Biochemist: The target is a WapI family immunity protein from Erwinia aphidicola, and the design is a 75-residue minibinder.

Target sequence: MFEINDDNLRFSVTPFERITDNDIDPITHTWDWIKVYIEFAVIGLTSQFETSFTVGELTELKASVKKVQAALENHATTNVIFDSLERQISITFGTLTGSDGVSVSLILRPEGHLESAEITYTFFIDQSYFDGIFARINKMISWQN

Starting binder: HLDDLEEVTFEISDMEQMVRAIKSALDIAQESGRPARVHFRVTDDDGEVKEPTFIVRPTRLFRTLYKSLRAALRQ

This is the structural model for those sequences.
Amino acid sequence: MFEINDDNLRFSVTPFERITDNDIDPITHTWDWIKVYIEFAVIGLTSQFETSFTVGELTELKASVKKVQAALENHATTNVIFDSLERQISITFGTLTGSDGVSVSLILRPEGHLESAEITYTFFIDQSYFDGIFARINKMISWQN
Amino acid sequence: HLDDLEEVTFEISDMEQMVRAIKSALDIAQESGRPARVHFRVTDDDGEVKEPTFIVRPTRLFRTLYKSLRAALRQ
Repeated sequence: MFEINDDNLRFSVTPFERITDNDIDPITHTWDWIKVYIEFAVIGLTSQFETSFTVGELTELKASVKKVQAALENHATTNVIFDSLERQISITFGTLTGSDGVSVSLILRPEGHLESAEITYTFFIDQSYFDGIFARINKMISWQN
Repeated sequence: HLDDLEEVTFEISDMEQMVRAIKSALDIAQESGRPARVHFRVTDDDGEVKEPTFIVRPTRLFRTLYKSLRAALRQ
């Protein structure tokens, strides 16, 4: 499992269970749920919780990250938002014209309801991060029990 | 009184519409801070209609509402 791990941040998403839906989409399985462990750590704050994503959501996330990668390569401006169905994870990727980096803004909620604690954190990545991000997304999409 | 709840009906004919309806129901409850009475009017491929109804509280989880709706439609 890949993670973002630098001097200031450790953020990891680890799949551990697939819940298959054989009723709605038995061929493509886009409505299967992937359960994951979230680990987040910065100086002074750690959080660990479970959440889940549909395969369809992860496929859309992958496509969105490809758009961000392309925008960075073309020195174009983009802003892409992923909001999970469970309302526990929000990720915003942003590039600016002429920038060599991507801003990544996380909103993490350990629980999927109104009263959950909420962690916000922004960090930056460059072109070297995308292979690991895609590998992590693909590992979730392809997870088997 | 339960008579004062926001009440809304969503028309649903596919899974994408179902997910959108659930998200909207959660948004309504969360934005108002009060429970909402939500009717999910689901038409299947044969034209058969089911309309399960839920009280959606601001603390309702997407996953539990999703599971409950799927179960109600399997009846």

What is the site like?

Structural biologist: The target presents two tryptophans, W31 and W33, along with aliphatic I19, I24 and L85. Its loops add acidic D21, D23 and E86 and basic R87. All structures and binding outcomes here are computed, not measured.

Biochemist: Take K23R+L61K+K67F. Binder K23 makes a backbone hydrogen bond to target R87, L61 rests against target G112 and H113, and K67 has no lasting partner. Should I prioritize this variant?

Structural biologist: Yes, predicted binding rises, and it becomes the baseline. R23 hydrogen-bonds to the target's L85 backbone, K61 still meets target H113, and F67 settles against target I19 and W33. That added hydrophobic contact plausibly helps, though no mutation is isolated.

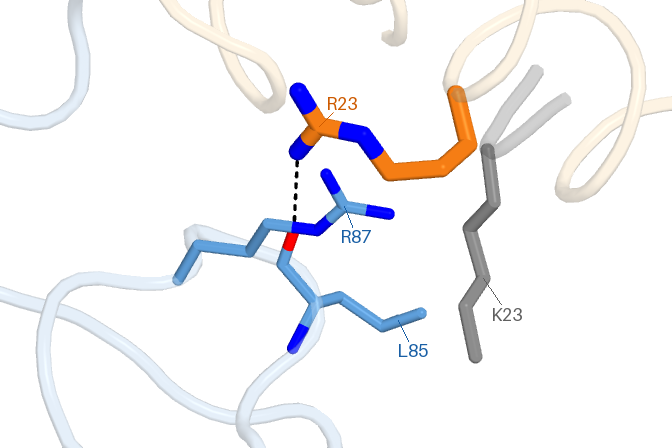
K23R beside target L85 and R87, with the old side chain gray, the new one orange and target residues blue. Throughout, dashed lines are the polar contacts of just the one model drawn; the description keeps to bonds found in a majority of the models.

Biochemist: Is R23Y+D27N+K61E bad news for binding? Binder R23 contacts target L85 and R87, D27 forms a salt bridge with that arginine, and K61 touches target H113.

Structural biologist: No, the prediction is neutral, so the baseline stays. Y23 keeps the bond to target L85, N27 hydrogen-bonds to target R87, and E61 to the target's G112 backbone. These bonds may offset the lost salt bridge.

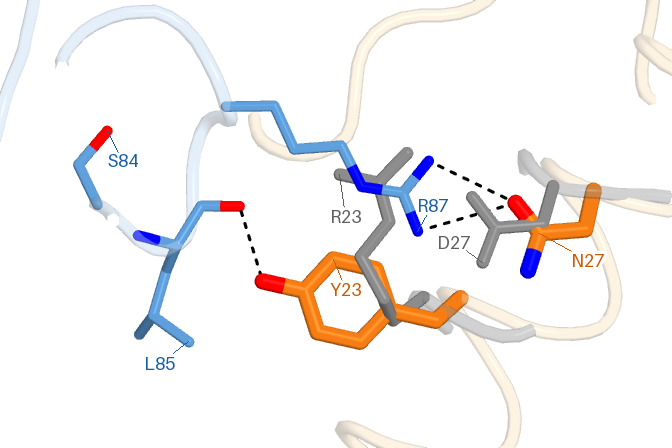
R23Y+D27N with target S84, L85 and R87.

Biochemist: Binder M15 lies against target I24 and W31, and R74 pairs with target D23. Does M15G+R74Q reduce the binder's hold?

Structural biologist: Yes, the predicted hold is reduced. G15 makes no lasting contact, and Q74 offers target D23 a hydrogen bond without the charge. Glycine removes hydrophobic surface and tends to destabilize helices, but either mutation could be responsible.

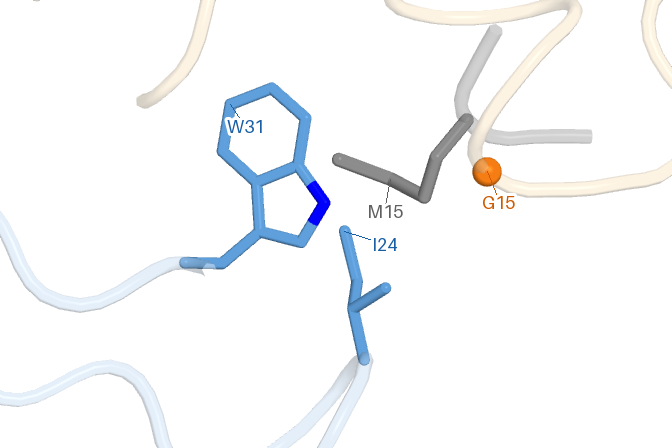
M15G with target I24 and W31.

Biochemist: Does R60E+K61G+R63K improve affinity? Binder R60 grazes target G112 and H113, and K61 touches that histidine. Binder R63 contacts target W33, S52 and E86, close to the target's positive K35.

Structural biologist: No, predicted affinity is steady. E60 and G61 only skim the target, while K63 keeps those three partners, without the salt bridge to E86. The two loop side chains seem to contribute little here.

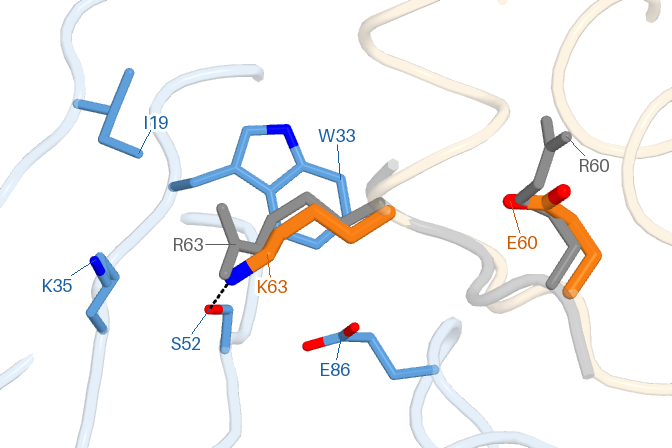
R63K+R60E with target I19, W33, K35, S52 and E86.

Biochemist: In the binder's first helix, M15 and V19 both touch target W31, and R23 meets target L85 and R87. Does M15A+V19L+R23I improve binding, or is it a liability?

Structural biologist: It's a large predicted liability. No reliable bound arrangement emerges, so the new contacts are unknown. Reshaping the surface against target W31 while removing a hydrogen-bonding side chain may be too disruptive.

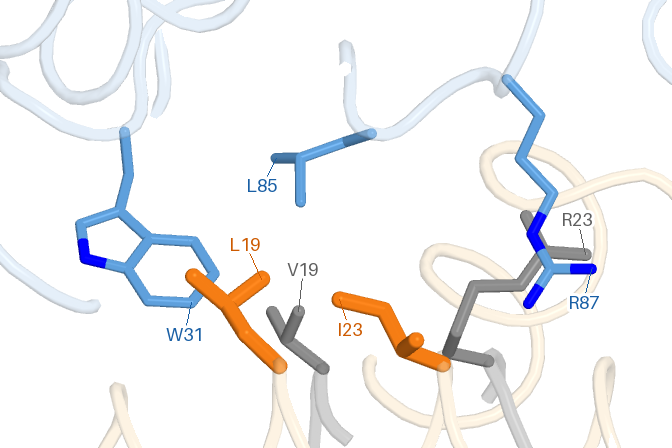
R23I+V19L with target W31, L85 and R87.

Biochemist: Does R23I+F62N+Y66I make the binder less effective? Besides R23, it replaces two rings in the second helix: F62, against target W33, L85 and E86, and Y66, also against W33.

Structural biologist: Yes, it's predicted to be far less effective, and the binder cannot be placed with confidence. Losing both rings beside target W33 is a plausible cause, although R23I also appears in the previous variant.

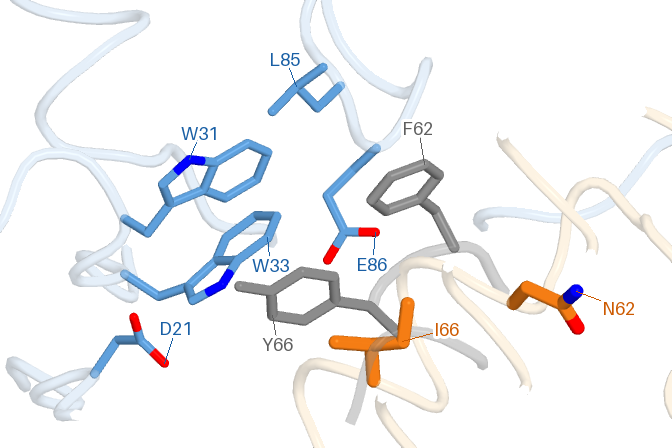
F62N+Y66I with target D21, W31, W33, L85 and E86.

Biochemist: Should I prioritize F62H+R63K+R74K? Binder F62 and R63 both contact target W33 and E86, and R74 pairs with target D23.

Structural biologist: No, deprioritize it; predicted binding falls sharply, leaving no trustworthy complex. Both lysines preserve charge, and R63K is tolerated in another combination, so I suspect the polar histidine in a hydrophobic spot.

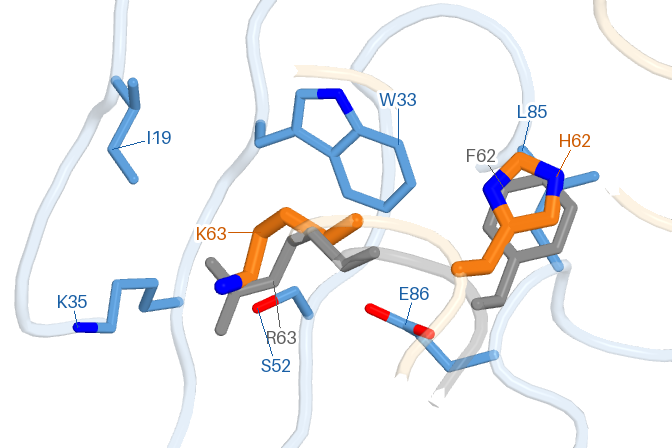
R63K+F62H with target I19, W33, K35, S52, L85 and E86.

Biochemist: Binder M15 covers target I24 and W31, while F67 covers target I19 and W33. Is M15F+F67M bad news?

Structural biologist: No, it's neutral news for modelled binding. Each replacement keeps those partners, suggesting that phenylalanine and methionine can both supply the hydrophobic bulk.

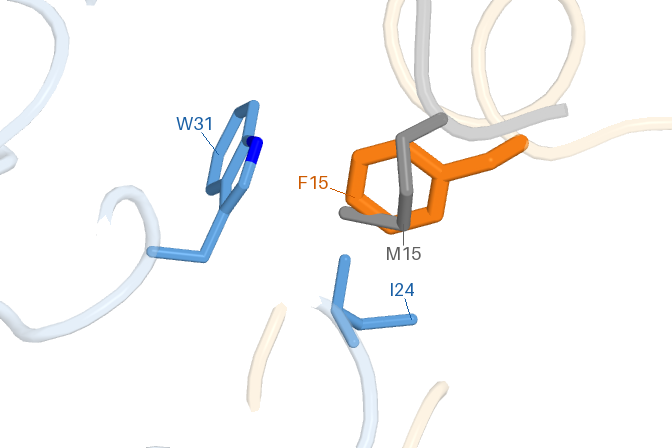
M15F with target I24 and W31.

Biochemist: Does R23E+Y66W+R70K loosen the hold? Binder R23 meets target L85 and R87, Y66 leans on target W33, and R70 pairs with target D21 and D23 while touching I24.

Structural biologist: No, the predicted hold is about the same. E23 makes a backbone hydrogen bond to target R87, W66 reaches both target tryptophans, and K70 keeps the salt bridges. Preserving the ring and that positive charge probably suffices, and binder position 23 apparently needn't be basic.

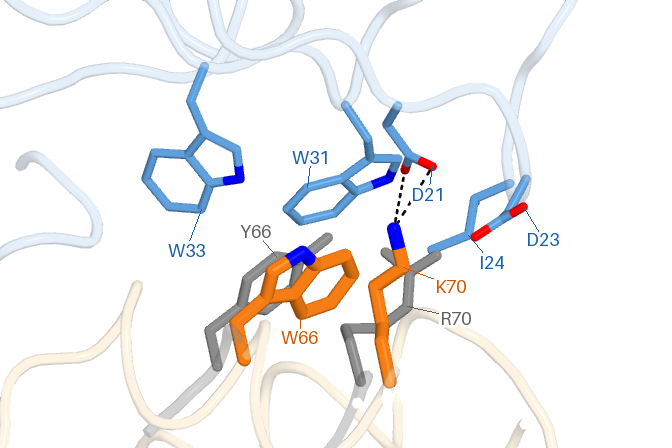
R70K+Y66W with target D21, D23, I24, W31 and W33.

Biochemist: Does M15L+F67Y improve affinity? Again, binder M15 sits on target I24 and W31, and F67 on target I19 and W33.

Structural biologist: No, predicted affinity drops steeply, with no dependable structure to explain why. Leucine branches where methionine doesn't, and tyrosine adds a hydroxyl that may be costly to bury. Either could spoil a close fit.

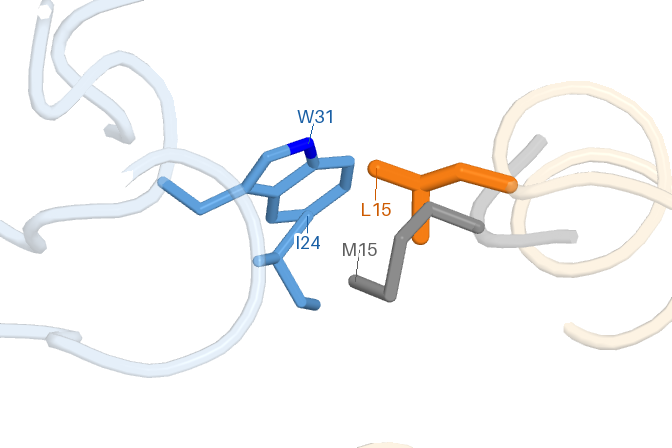
M15L with target I24 and W31.

Biochemist: Binder R23 contacts target L85 and R87, Q30 brushes the target's G112 to L114 stretch, and R70 pairs with target D21 and D23. Is R23N+Q30E+R70E an improvement or a liability?

Structural biologist: A severe liability in the prediction, which gives no convincing placement. R70E would put a negative charge beside two target aspartates, so repulsion is likely, though the other mutations may contribute.

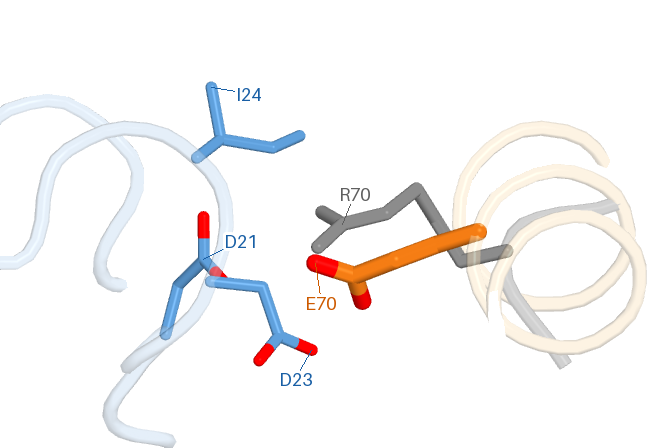
R70E with target D21, D23 and I24.

Biochemist: Does M15I+D27T+Y66E make the binder less effective? M15 touches target I24 and W31, D27 pairs with target R87, and Y66 lies against target W33.

Structural biologist: Yes, far less effective, as modelled. I15 keeps its partners, T27 hydrogen-bonds to target R87, and E66 replaces packing against target W33 with a hydrogen bond. Trading a ring for an acid near the target's acidic loop may hurt most, although isoleucine and threonine also suit helices less well.

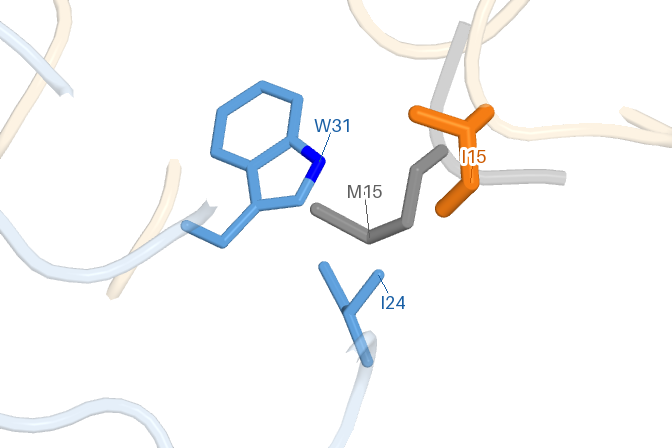
M15I with target I24 and W31.

Biochemist: Binder D27 has that salt bridge to target R87, while R60 just skims target G112 and H113. Should I prioritize D27Q+R60E?

Structural biologist: There's no particular reason to; predicted binding is essentially unchanged. Q27 loses steady contact and E60 stays peripheral, so the salt bridge looks dispensable. The baseline remains K23R+L61K+K67F.

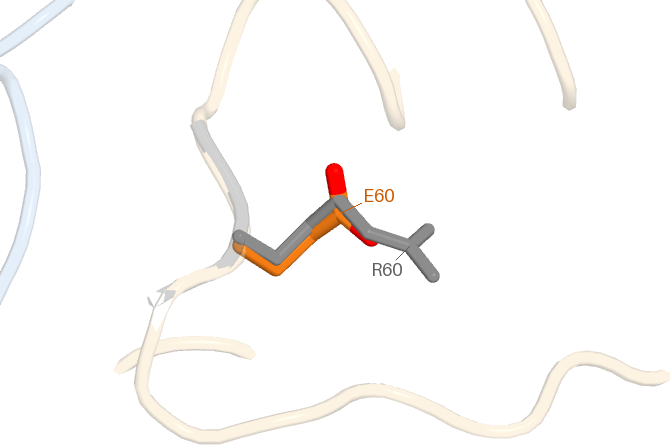
R60E, with no target residue near enough to draw.

Biochemist: Is F62V+R63M bad news? Binder F62 touches target W33, L85 and E86. Binder R63 touches target W33, hydrogen-bonds to S52 and pairs with E86, close to K35.

Structural biologist: No, good news: predicted binding rises greatly, and this becomes the baseline. V62 keeps the same partners, M63 lies against target I19, W33 and K35, and both make backbone hydrogen bonds to target E86. Binder Y66 also gains a hydrogen bond to target D21. Methionine may relieve repulsion from target K35 while the smaller valine lets the helix seat better, but their shares can't be separated.

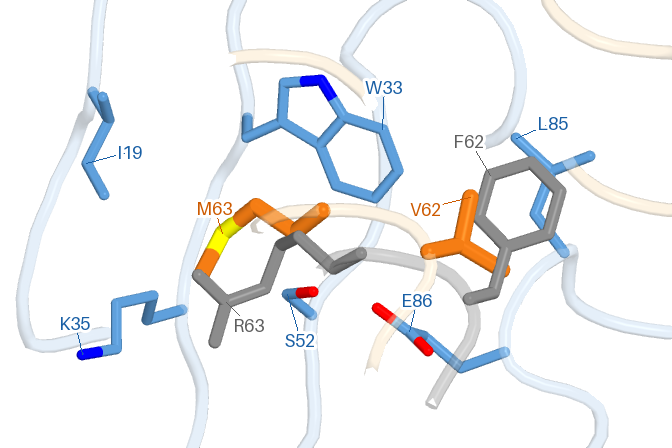
R63M+F62V with target I19, W33, K35, S52, L85 and E86.

Biochemist: Now binder K61 touches target E86, and Y66 contacts target D21 and W33. Does K61L+Y66K weaken the hold?

Structural biologist: Yes, the predicted hold is much reduced. L61 still touches target E86, while K66 gains a salt bridge to target D21 but leaves W33. A charge pair seems a poor substitute for the ring, though K61L may share the blame.

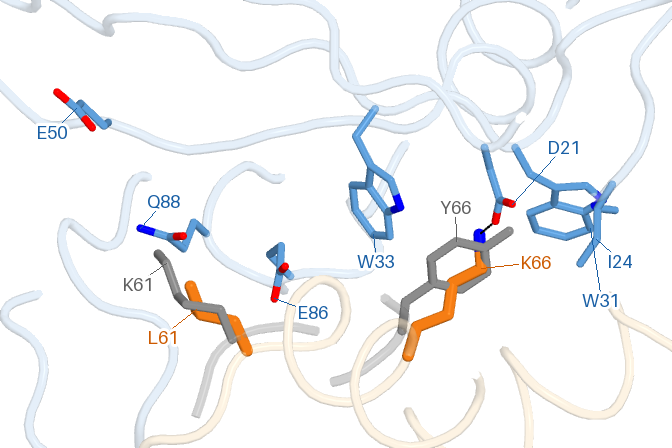
Y66K+K61L with target D21, I24, W31, W33, E50, E86 and Q88.

Biochemist: Does D4G+F10Y+S32L improve affinity? These binder residues sit in a loop, a strand and the first helix, respectively, without lasting target contacts.

Structural biologist: No, computed affinity holds steady. The replacements don't engage the target either, which probably explains it.

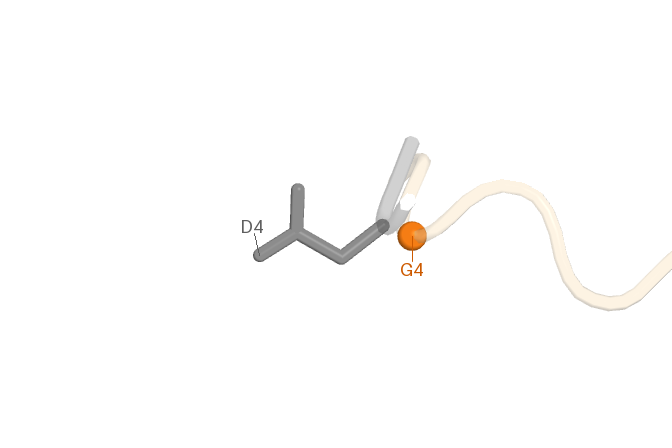
D4G, with no target residue close enough to show.

Biochemist: Binder H1, at the chain's start, and R20, in the first helix, also lack stable target partners. Does H1N+R20A make the binder less effective?

Structural biologist: No, it's predicted to be about equally effective. Neither new residue takes up a contact, so these positions appear to matter little to the interface.

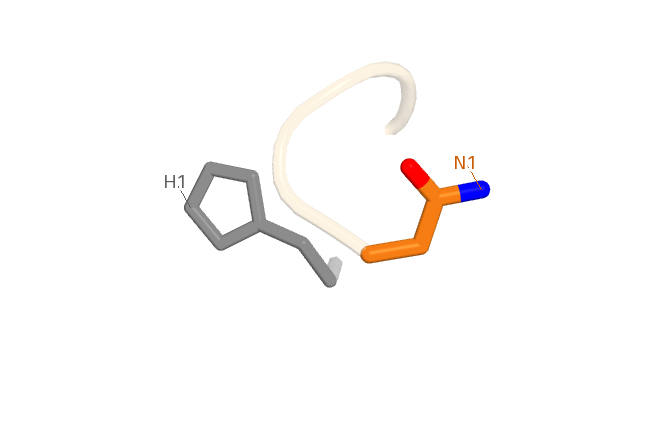
H1N, with the old binder laid onto the new pose and no target residue near enough to draw.

Biochemist: Which design is best overall?

Structural biologist: The baseline carrying K23R+L61K+F62V+R63M+K67F. It's predicted to bind far better than the start, with a confidently modelled interface.

Final binder: HLDDLEEVTFEISDMEQMVRAIRSALDIAQESGRPARVHFRVTDDDGEVKEPTFIVRPTRKVMTLYFSLRAALRQ

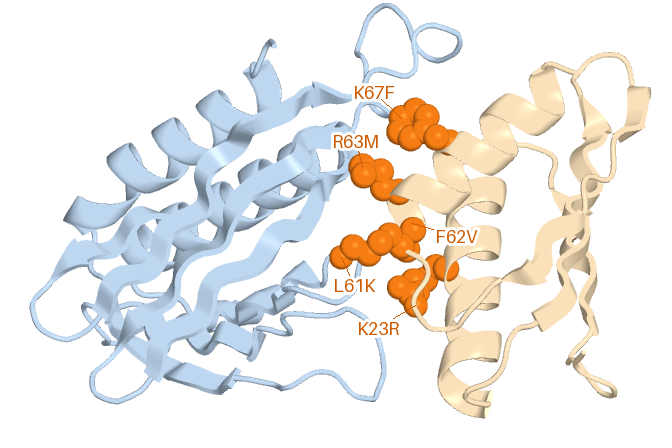
The whole final complex, with the target pale blue, the binder pale orange and side chains that differ from the start as orange spheres.

Biochemist: So what does this target want from a binder?

Structural biologist: The predictions favor hydrophobic coverage of its tryptophans. Binder V62, M63, Y66 and F67 gather around target W33, suggesting a compact nonpolar residue at 62, an uncharged, flexible one at 63, an aromatic ring at 66, and phenylalanine or methionine at 67. Binder M15 and V19 cover target W31, with phenylalanine also tolerated at 15. Positive side chains at binder 70 and 74 complement target D21 and D23, while binder positions 23, 27, 60 and 61 allow more variety.

The predictions disfavor variants with tiny or branched aliphatic residues at binder 15, polar ones at 62, nonaromatic ones at 66, tyrosine at 67 or an acid at 70. Because the mutations come in groups, each of these preferences is an inference.